Designing a minibinder against a bacterial thiamine-binding protein domain

The surface covered by this binder is the exposed edge of a beta sheet, together with part of the sheet's face and a neighboring helix. It belongs to a bacterial thiamine-binding protein domain-containing protein. The 73-residue binder pairs its third strand with that edge and lays its second helix across the face. All structures and outcomes here are a model's predictions, and none comes from an experiment.

Target sequence: MANIIMALQVIPKVEESRIYEVVDEAIKVIAASGVPYEVGPMETTMEGEPDQLWEIIKEAQEACLRAGASRVMAYIKMDYVPTGSTIHEKIDKYRNKP

Starting binder: DPDIEFDQTFRGRREDIEPEIRRALRENLDFDDDEVDSVAANLAAFAAPGAPVTARLVRMPGGIYFIIWEPNH

This is the structural model for those sequences.
């Protein structure tokens, strides 16, 4: 299956003072997953096979619920990587050496 | 999937599907007005007026929601 790039923004329903704490639990799940990822100011991007990424997102939302969120919404923006390339493969292209 | 409580896909120009998305959020996902406005604002940040969009709204058991935006040309 081709790899995709997916941007995730998790919105837990919790007290305002706890929002960042609860979102951090979702980020920890992504970090532990082993996929290439990058945490941005508004969203976290991940690269991998679609089925793997969907499971990670579900687990990340479940972590928010365990942390005390009454419900959790995720914004997901899909981006295609037409050749199925990884972040490592993209870096190697730019470092092309004879 | 056997656990999905609601799953609807919308395809069209942003301005055409936004009212349908707002209705589904309110009627099928039980979002309040502030939540509906927040989702609409997120869509507007994703896609310019007139842009073709594929959107998918999913509700899972346990209070888990997926809101998926895909660009089309």
């Amino acid at each position: 299956m081709a790899n995709i790039i997916m941007a995730l923004q998790v919105i837990p329903k919790v007290e305002e003072s706890r929002i960042y704490e609860v979102v951090d639990e979702a980020i920890k799940v992504i970090a532990a997953s082993g996929v290439p990822y990058e945490v941005g100011p508004m969203e976290t991007t991940m690269e991998g096979e679609p089925d793997q990424l969907w499971e990670i997102i579900k687990e990340a939302q479940e972590a928010c619920l365990r942390a005390g969120a009454s419900r959790v919404m995720a914004y997901i923006k899909m981006d295609y990587v037409p050749t199925g390339s990884t972040i490592h493969e993209k870096i190697d292209k730019y470092r092309n050496k004879p | 999937d056997p656990d999905i409580e609601f799953d609807q896909t919308f395809r069209g120009r942003r301005e055409d599907i936004e009212p349908e998305i707002r209705r589904a959020l309110r009627e099928n996902l039980d979002f309040d007005d502030d939540e509906v406005d927040s989702v609409a604002a997120n869509l507007a940040a994703f896609a310019a007026p007139g842009a073709p969009v594929t959107a998918r709204l999913v509700r899972m058991p346990g209070g888990i929601y997926f809101i998926i935006w895909e660009p089309n040309h």

Each candidate carries one mutation in the binder and is compared with the parent, the best design so far.

1. Isoleucine 67 to valine shortens a third-strand side chain that rests on the target's Met73 and Tyr75. The candidate ranks about the same, and the parent stays. Valine keeps both contacts and the backbone hydrogen bonds to target Ala74 and Ile76, so the extra carbon seems dispensable.

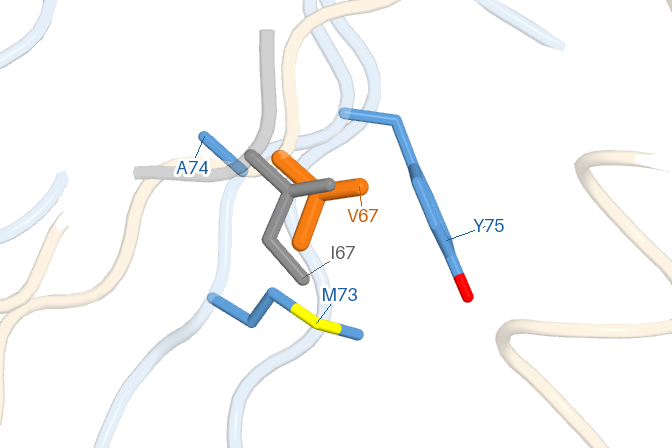
Isoleucine 67 (old, gray) to valine (new, orange), beside target Met73, Ala74 and Tyr75 (blue). Here and below, any dashes link polar atoms that lie close in one sampled model; the description keeps to bonds found in a majority of the models.

2. Tryptophan 69 to methionine replaces a large ring lying against target Tyr75 and Lys77. This candidate is predicted to bind better and becomes the parent. Methionine touches the same residues and keeps the backbone pairing with target Ile76 and Met78. A flexible chain may fit more easily, but the contacts alone do not explain the gain.

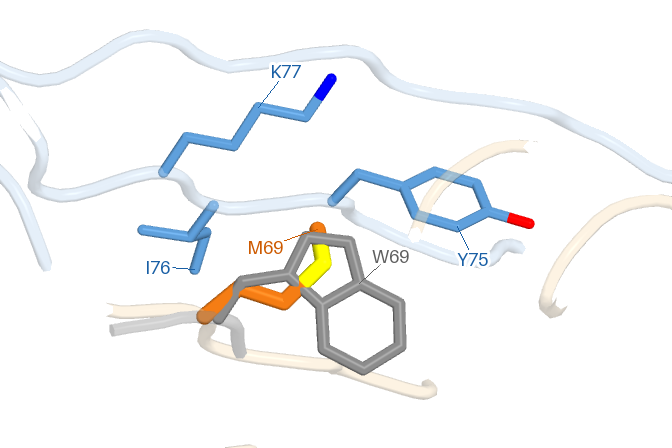
Tryptophan 69 to methionine near target Tyr75, Ile76 and Lys77, with the old binder overlaid on the new pose.

3. Glutamate 35 to glutamine neutralizes a second-helix residue that forms salt bridges with target Lys13 and Arg71. Predicted affinity falls, so glutamate is retained. Glutamine only grazes the two positive side chains. Because its size is nearly the same, the missing charge is the likely cause.

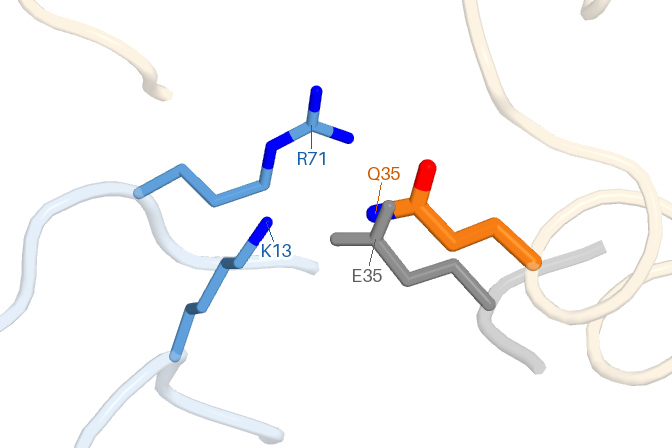
Glutamate 35 to glutamine, with target Lys13 and Arg71.

4. Leucine 29 to glycine removes the side chain of a first-helix residue whose backbone hydrogen-bonds to target Arg71. The ranking hardly moves, and the parent stands. Glycine has no lasting target contact, but the backbone of binder Asp30 picks up Arg71, which may compensate.

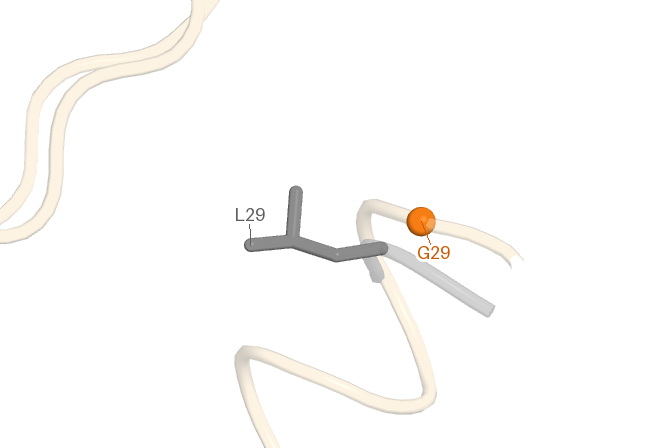
Leucine 29 to glycine, with no target residue near enough to draw.

5. Asparagine 42 to leucine alters a second-helix residue that, in the parent, hydrogen-bonds to target Gln9 and leans on Tyr75. The candidate ranks far worse and is dropped. Leucine still meets Tyr75, but its side chain cannot form hydrogen bonds, suggesting that this spot needs a polar group.

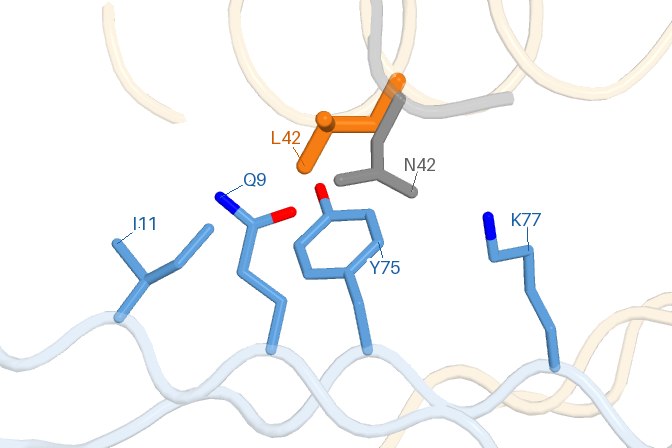
Asparagine 42 to leucine among target Gln9, Ile11, Tyr75 and Lys77.

6. Asparagine 42 to aspartate puts a negative charge at the same contact with target Gln9 and Tyr75. Binding is predicted to be weaker, and asparagine stays. Aspartate keeps Tyr75 and gains a salt bridge to target Lys77, yet loses the Gln9 bond. A neutral amide, which can both donate and accept hydrogen bonds, apparently suits the site better.

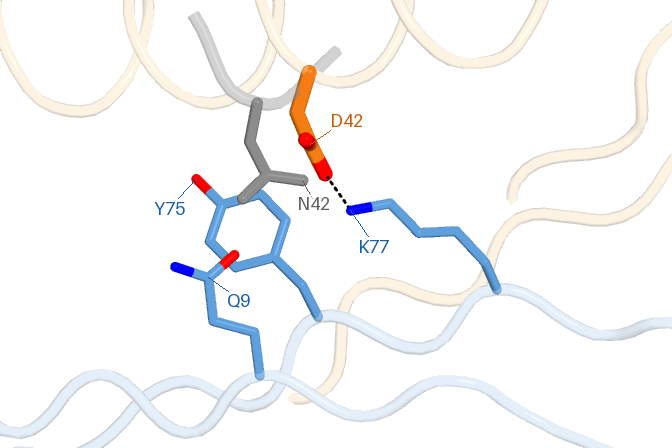
Asparagine 42 to aspartate, with target Gln9, Tyr75 and Lys77.

7. Phenylalanine 31 to aspartate changes a loop residue whose ring sits against target Arg71 and Met73. By the model, this candidate is less likely to bind, and it is set aside. Aspartate forms a salt bridge with Arg71 but leaves Met73, and the binder shifts, its Ile64 losing target Leu65. The charge pair probably cannot replace the ring's nonpolar packing.

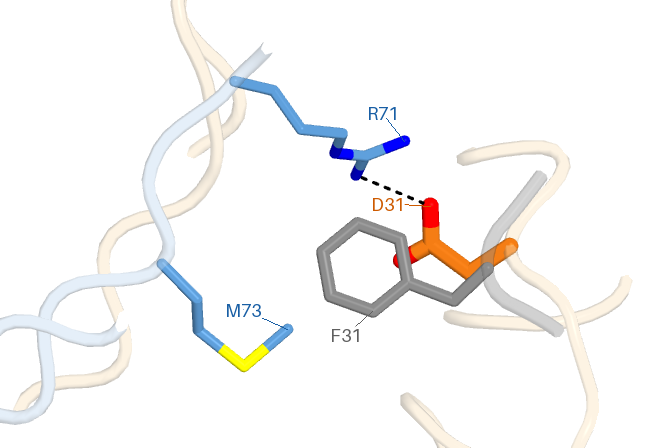
Phenylalanine 31 to aspartate beside target Arg71 and Met73.

8. Leucine 57 to tryptophan enlarges a second-strand residue that only brushes target Met73. Predicted affinity falls sharply, so the parent is kept. Tryptophan now presses on Met73, while binder Val39 trades its packing and backbone hydrogen bond with target Tyr75 for contact with Met73. The bulky ring may be unseating the binder's second helix.

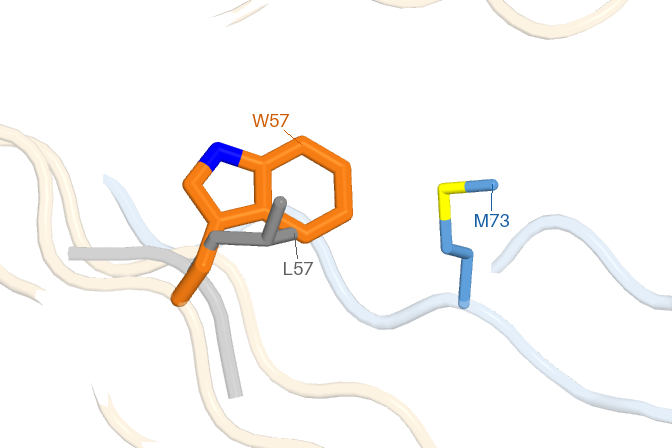
Leucine 57 to tryptophan, with target Met73.

9. Glutamate 15 to arginine reverses a first-helix charge that has no persistent contact with the target. The candidate ranks about level with the parent and is not adopted. Arginine finds no partner either, so charge this far from the interface seems to matter little.

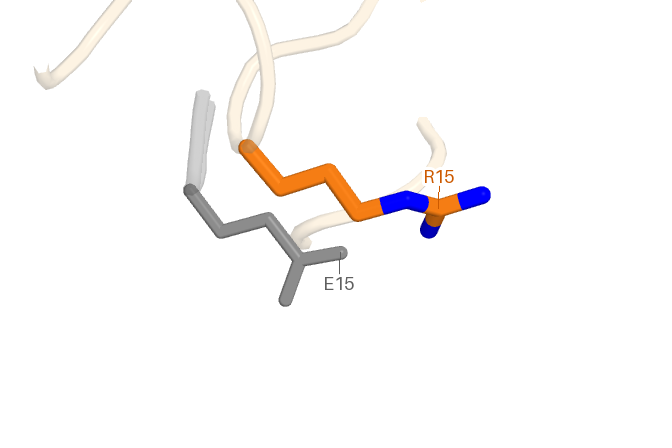
Glutamate 15 to arginine, with no target residue close enough to show.

10. Isoleucine 67 to proline changes the strand residue that touches target Met73 and Tyr75 and pairs with the backbone of Ala74 and Ile76. The candidate is predicted to bind far more weakly and is discarded. Those contacts vanish, the binder shifts, and proline meets target Trp54 instead. Proline lacks a backbone amide hydrogen and restricts the chain's shape, which likely disrupts the pairing that valine preserves.

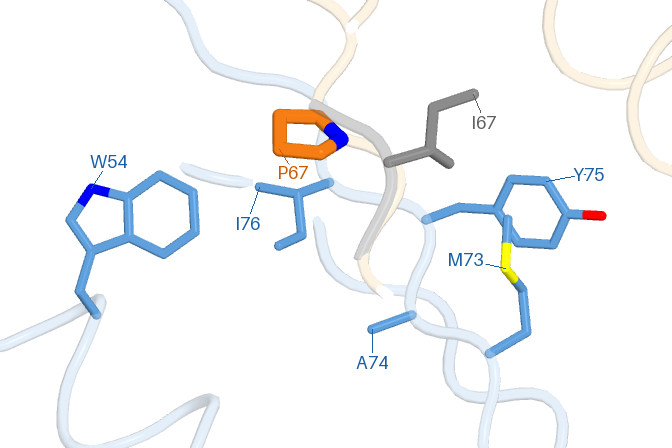
Isoleucine 67 to proline, with target Trp54, Met73, Ala74, Tyr75 and Ile76.

11. Glutamate 70 to methionine replaces a charged third-strand residue that scarcely reaches target Met78. Predicted affinity rises, making this the new parent. Methionine settles against Met78, plausibly a better match for that nonpolar side chain. The gain comes even though binder Phe66 loses contact with target Ile57 and Gln61.

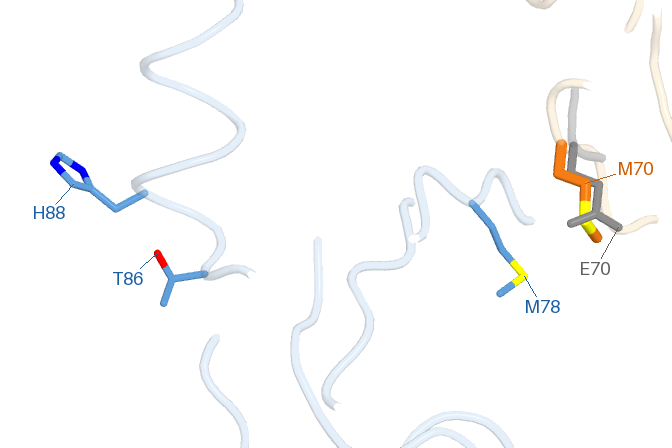
Glutamate 70 to methionine near target Met78, Thr86 and His88.

12. Glutamate 35 to tyrosine swaps the acid bridging target Lys13 and Arg71 for an aromatic ring. This ranks worse and is not carried forward. Tyrosine lies against Arg71, but both salt bridges are gone. Together with the glutamine result, this points to a need for negative charge.

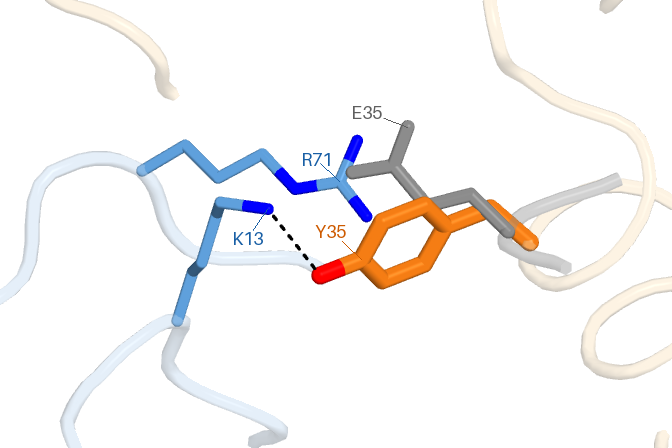
Glutamate 35 to tyrosine beside target Lys13 and Arg71.

13. Phenylalanine 66 to tryptophan enlarges a third-strand ring that contacts target Trp54, Ala74 and Ile76. The candidate is predicted to bind more tightly and takes over as parent. Tryptophan keeps Trp54 and Ile76, reaches target Ile57 and hydrogen-bonds to Gln61. Its broader ring and polar nitrogen probably suit the space between the target's helix and sheet. Elsewhere, binder Asn42 loses its bond to target Gln9, so that particular bond appears not to be essential.

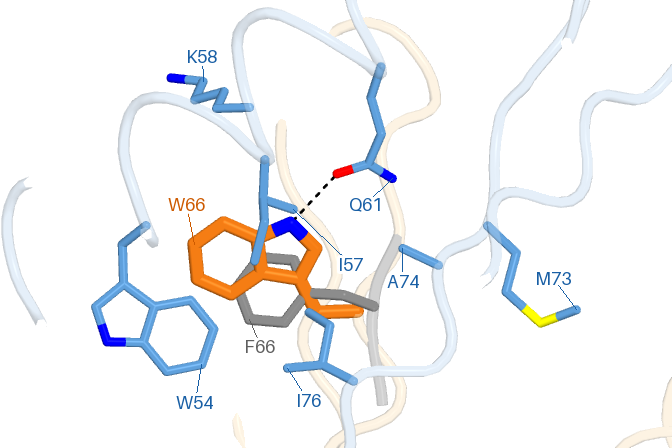
Phenylalanine 66 to tryptophan among target residues including Trp54, Ile57, Gln61 and Ile76.

14. Phenylalanine 31 to tryptophan makes the same enlargement in the loop, against target Arg71 and Met73. The candidate is predicted to bind worse, and phenylalanine remains. Tryptophan retains both partners, and the second helix gains hydrogen bonds, while binder Trp66 loses target Ile57. The larger ring may disturb the fit, though these mixed changes give no clear explanation.

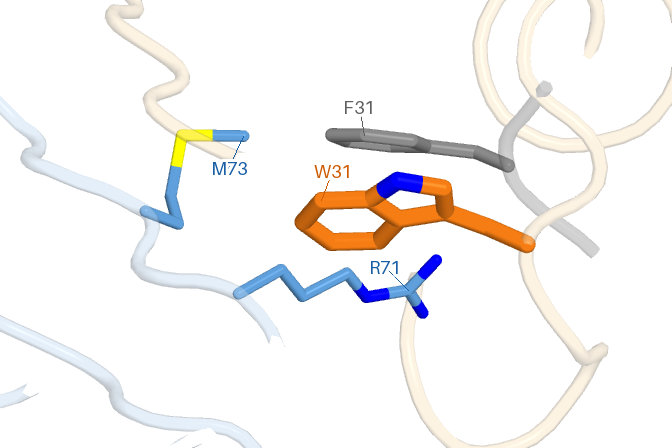
Phenylalanine 31 to tryptophan, with target Arg71 and Met73.

15. Asparagine 42 to proline replaces a residue that now touches target Tyr75 and hydrogen-bonds to Lys77. By the model, binding becomes far less likely, so the parent holds. Proline contacts target Ile11 and Tyr75 but loses the hydrogen bond, and binder Val39 no longer nestles against Tyr75. Besides removing a polar group, proline probably distorts the helix.

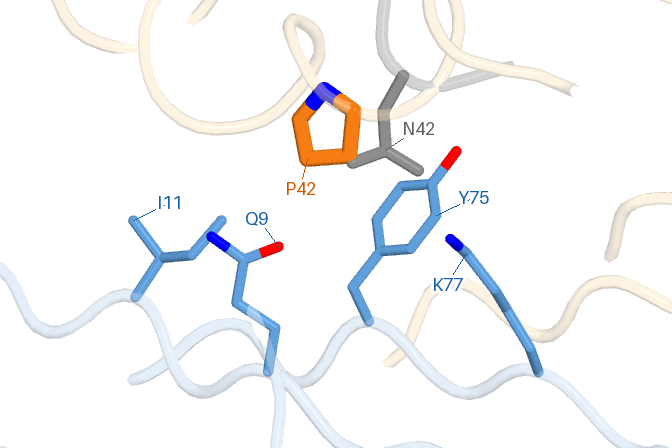
Asparagine 42 to proline among target Gln9, Ile11, Tyr75 and Lys77.

16. Isoleucine 68 to valine trims a strand residue lying on target Trp54 and Ile76. Predicted affinity is essentially unchanged, and isoleucine stays. Valine holds both contacts and adds target Met78, suggesting that either branched side chain serves.

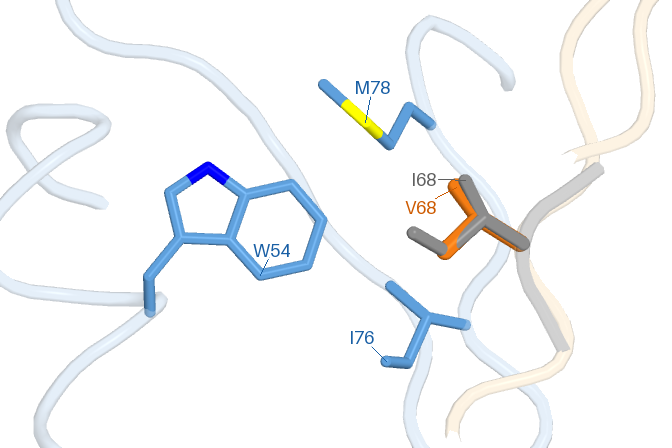
Isoleucine 68 to valine beside target Trp54, Ile76 and Met78.

17. Proline 71 to methionine changes a residue late in the third strand that just skims target Met78. The candidate ranks about the same, leaving the parent in place. Methionine makes no sustained target contact, probably because this position lies at the fringe of the interface.

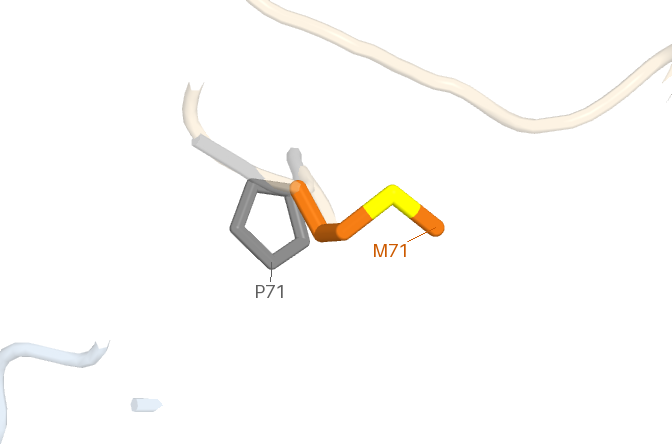
Proline 71 to methionine, with the old binder overlaid on the new pose and no target residue near enough to draw.

The best design is candidate 13, which combines tryptophan 69 to methionine, glutamate 70 to methionine and phenylalanine 66 to tryptophan. It ranks far better than the start, and its interface is predicted with confidence.

Final binder: DPDIEFDQTFRGRREDIEPEIRRALRENLDFDDDEVDSVAANLAAFAAPGAPVTARLVRMPGGIYWIIMMPNH

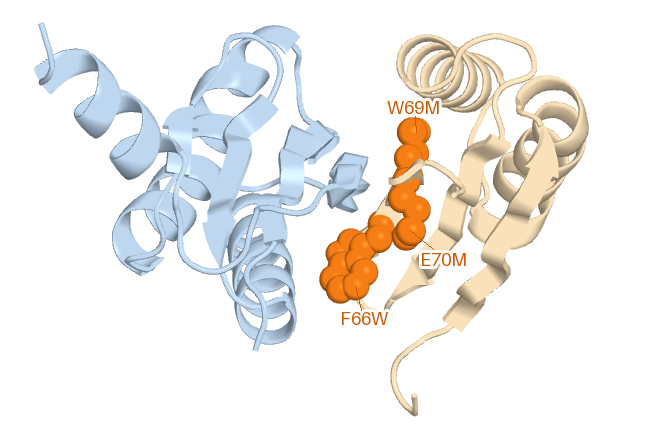
The final complex, with the target pale blue, the binder pale orange and side chains that differ from the start as orange spheres.

For this target, the predictions favor an unbroken strand pairing, in which binder Gly63, Tyr65, Ile67 and Met69 bond to the backbone of target Val72, Ala74, Ile76 and Met78. Along that binder strand, they prefer tryptophan at 66, facing the target's helix, methionine over tryptophan at 69, and methionine over glutamate at 70. Isoleucine and valine do about equally well at 67 and 68.

Across the sheet's face, the predictions favor phenylalanine at binder position 31 against target Arg71 and Met73, a negative charge at 35 for target Lys13 and Arg71, and a small neutral amide at 42 beside target Tyr75. They disfavor proline at 42 or 67, tryptophan at 31 or 57, uncharged replacements at 35, and leucine at 42. Aspartate at 31 or 42 is also disfavored, even though each adds a salt bridge: a new contact has to be weighed against what it replaces.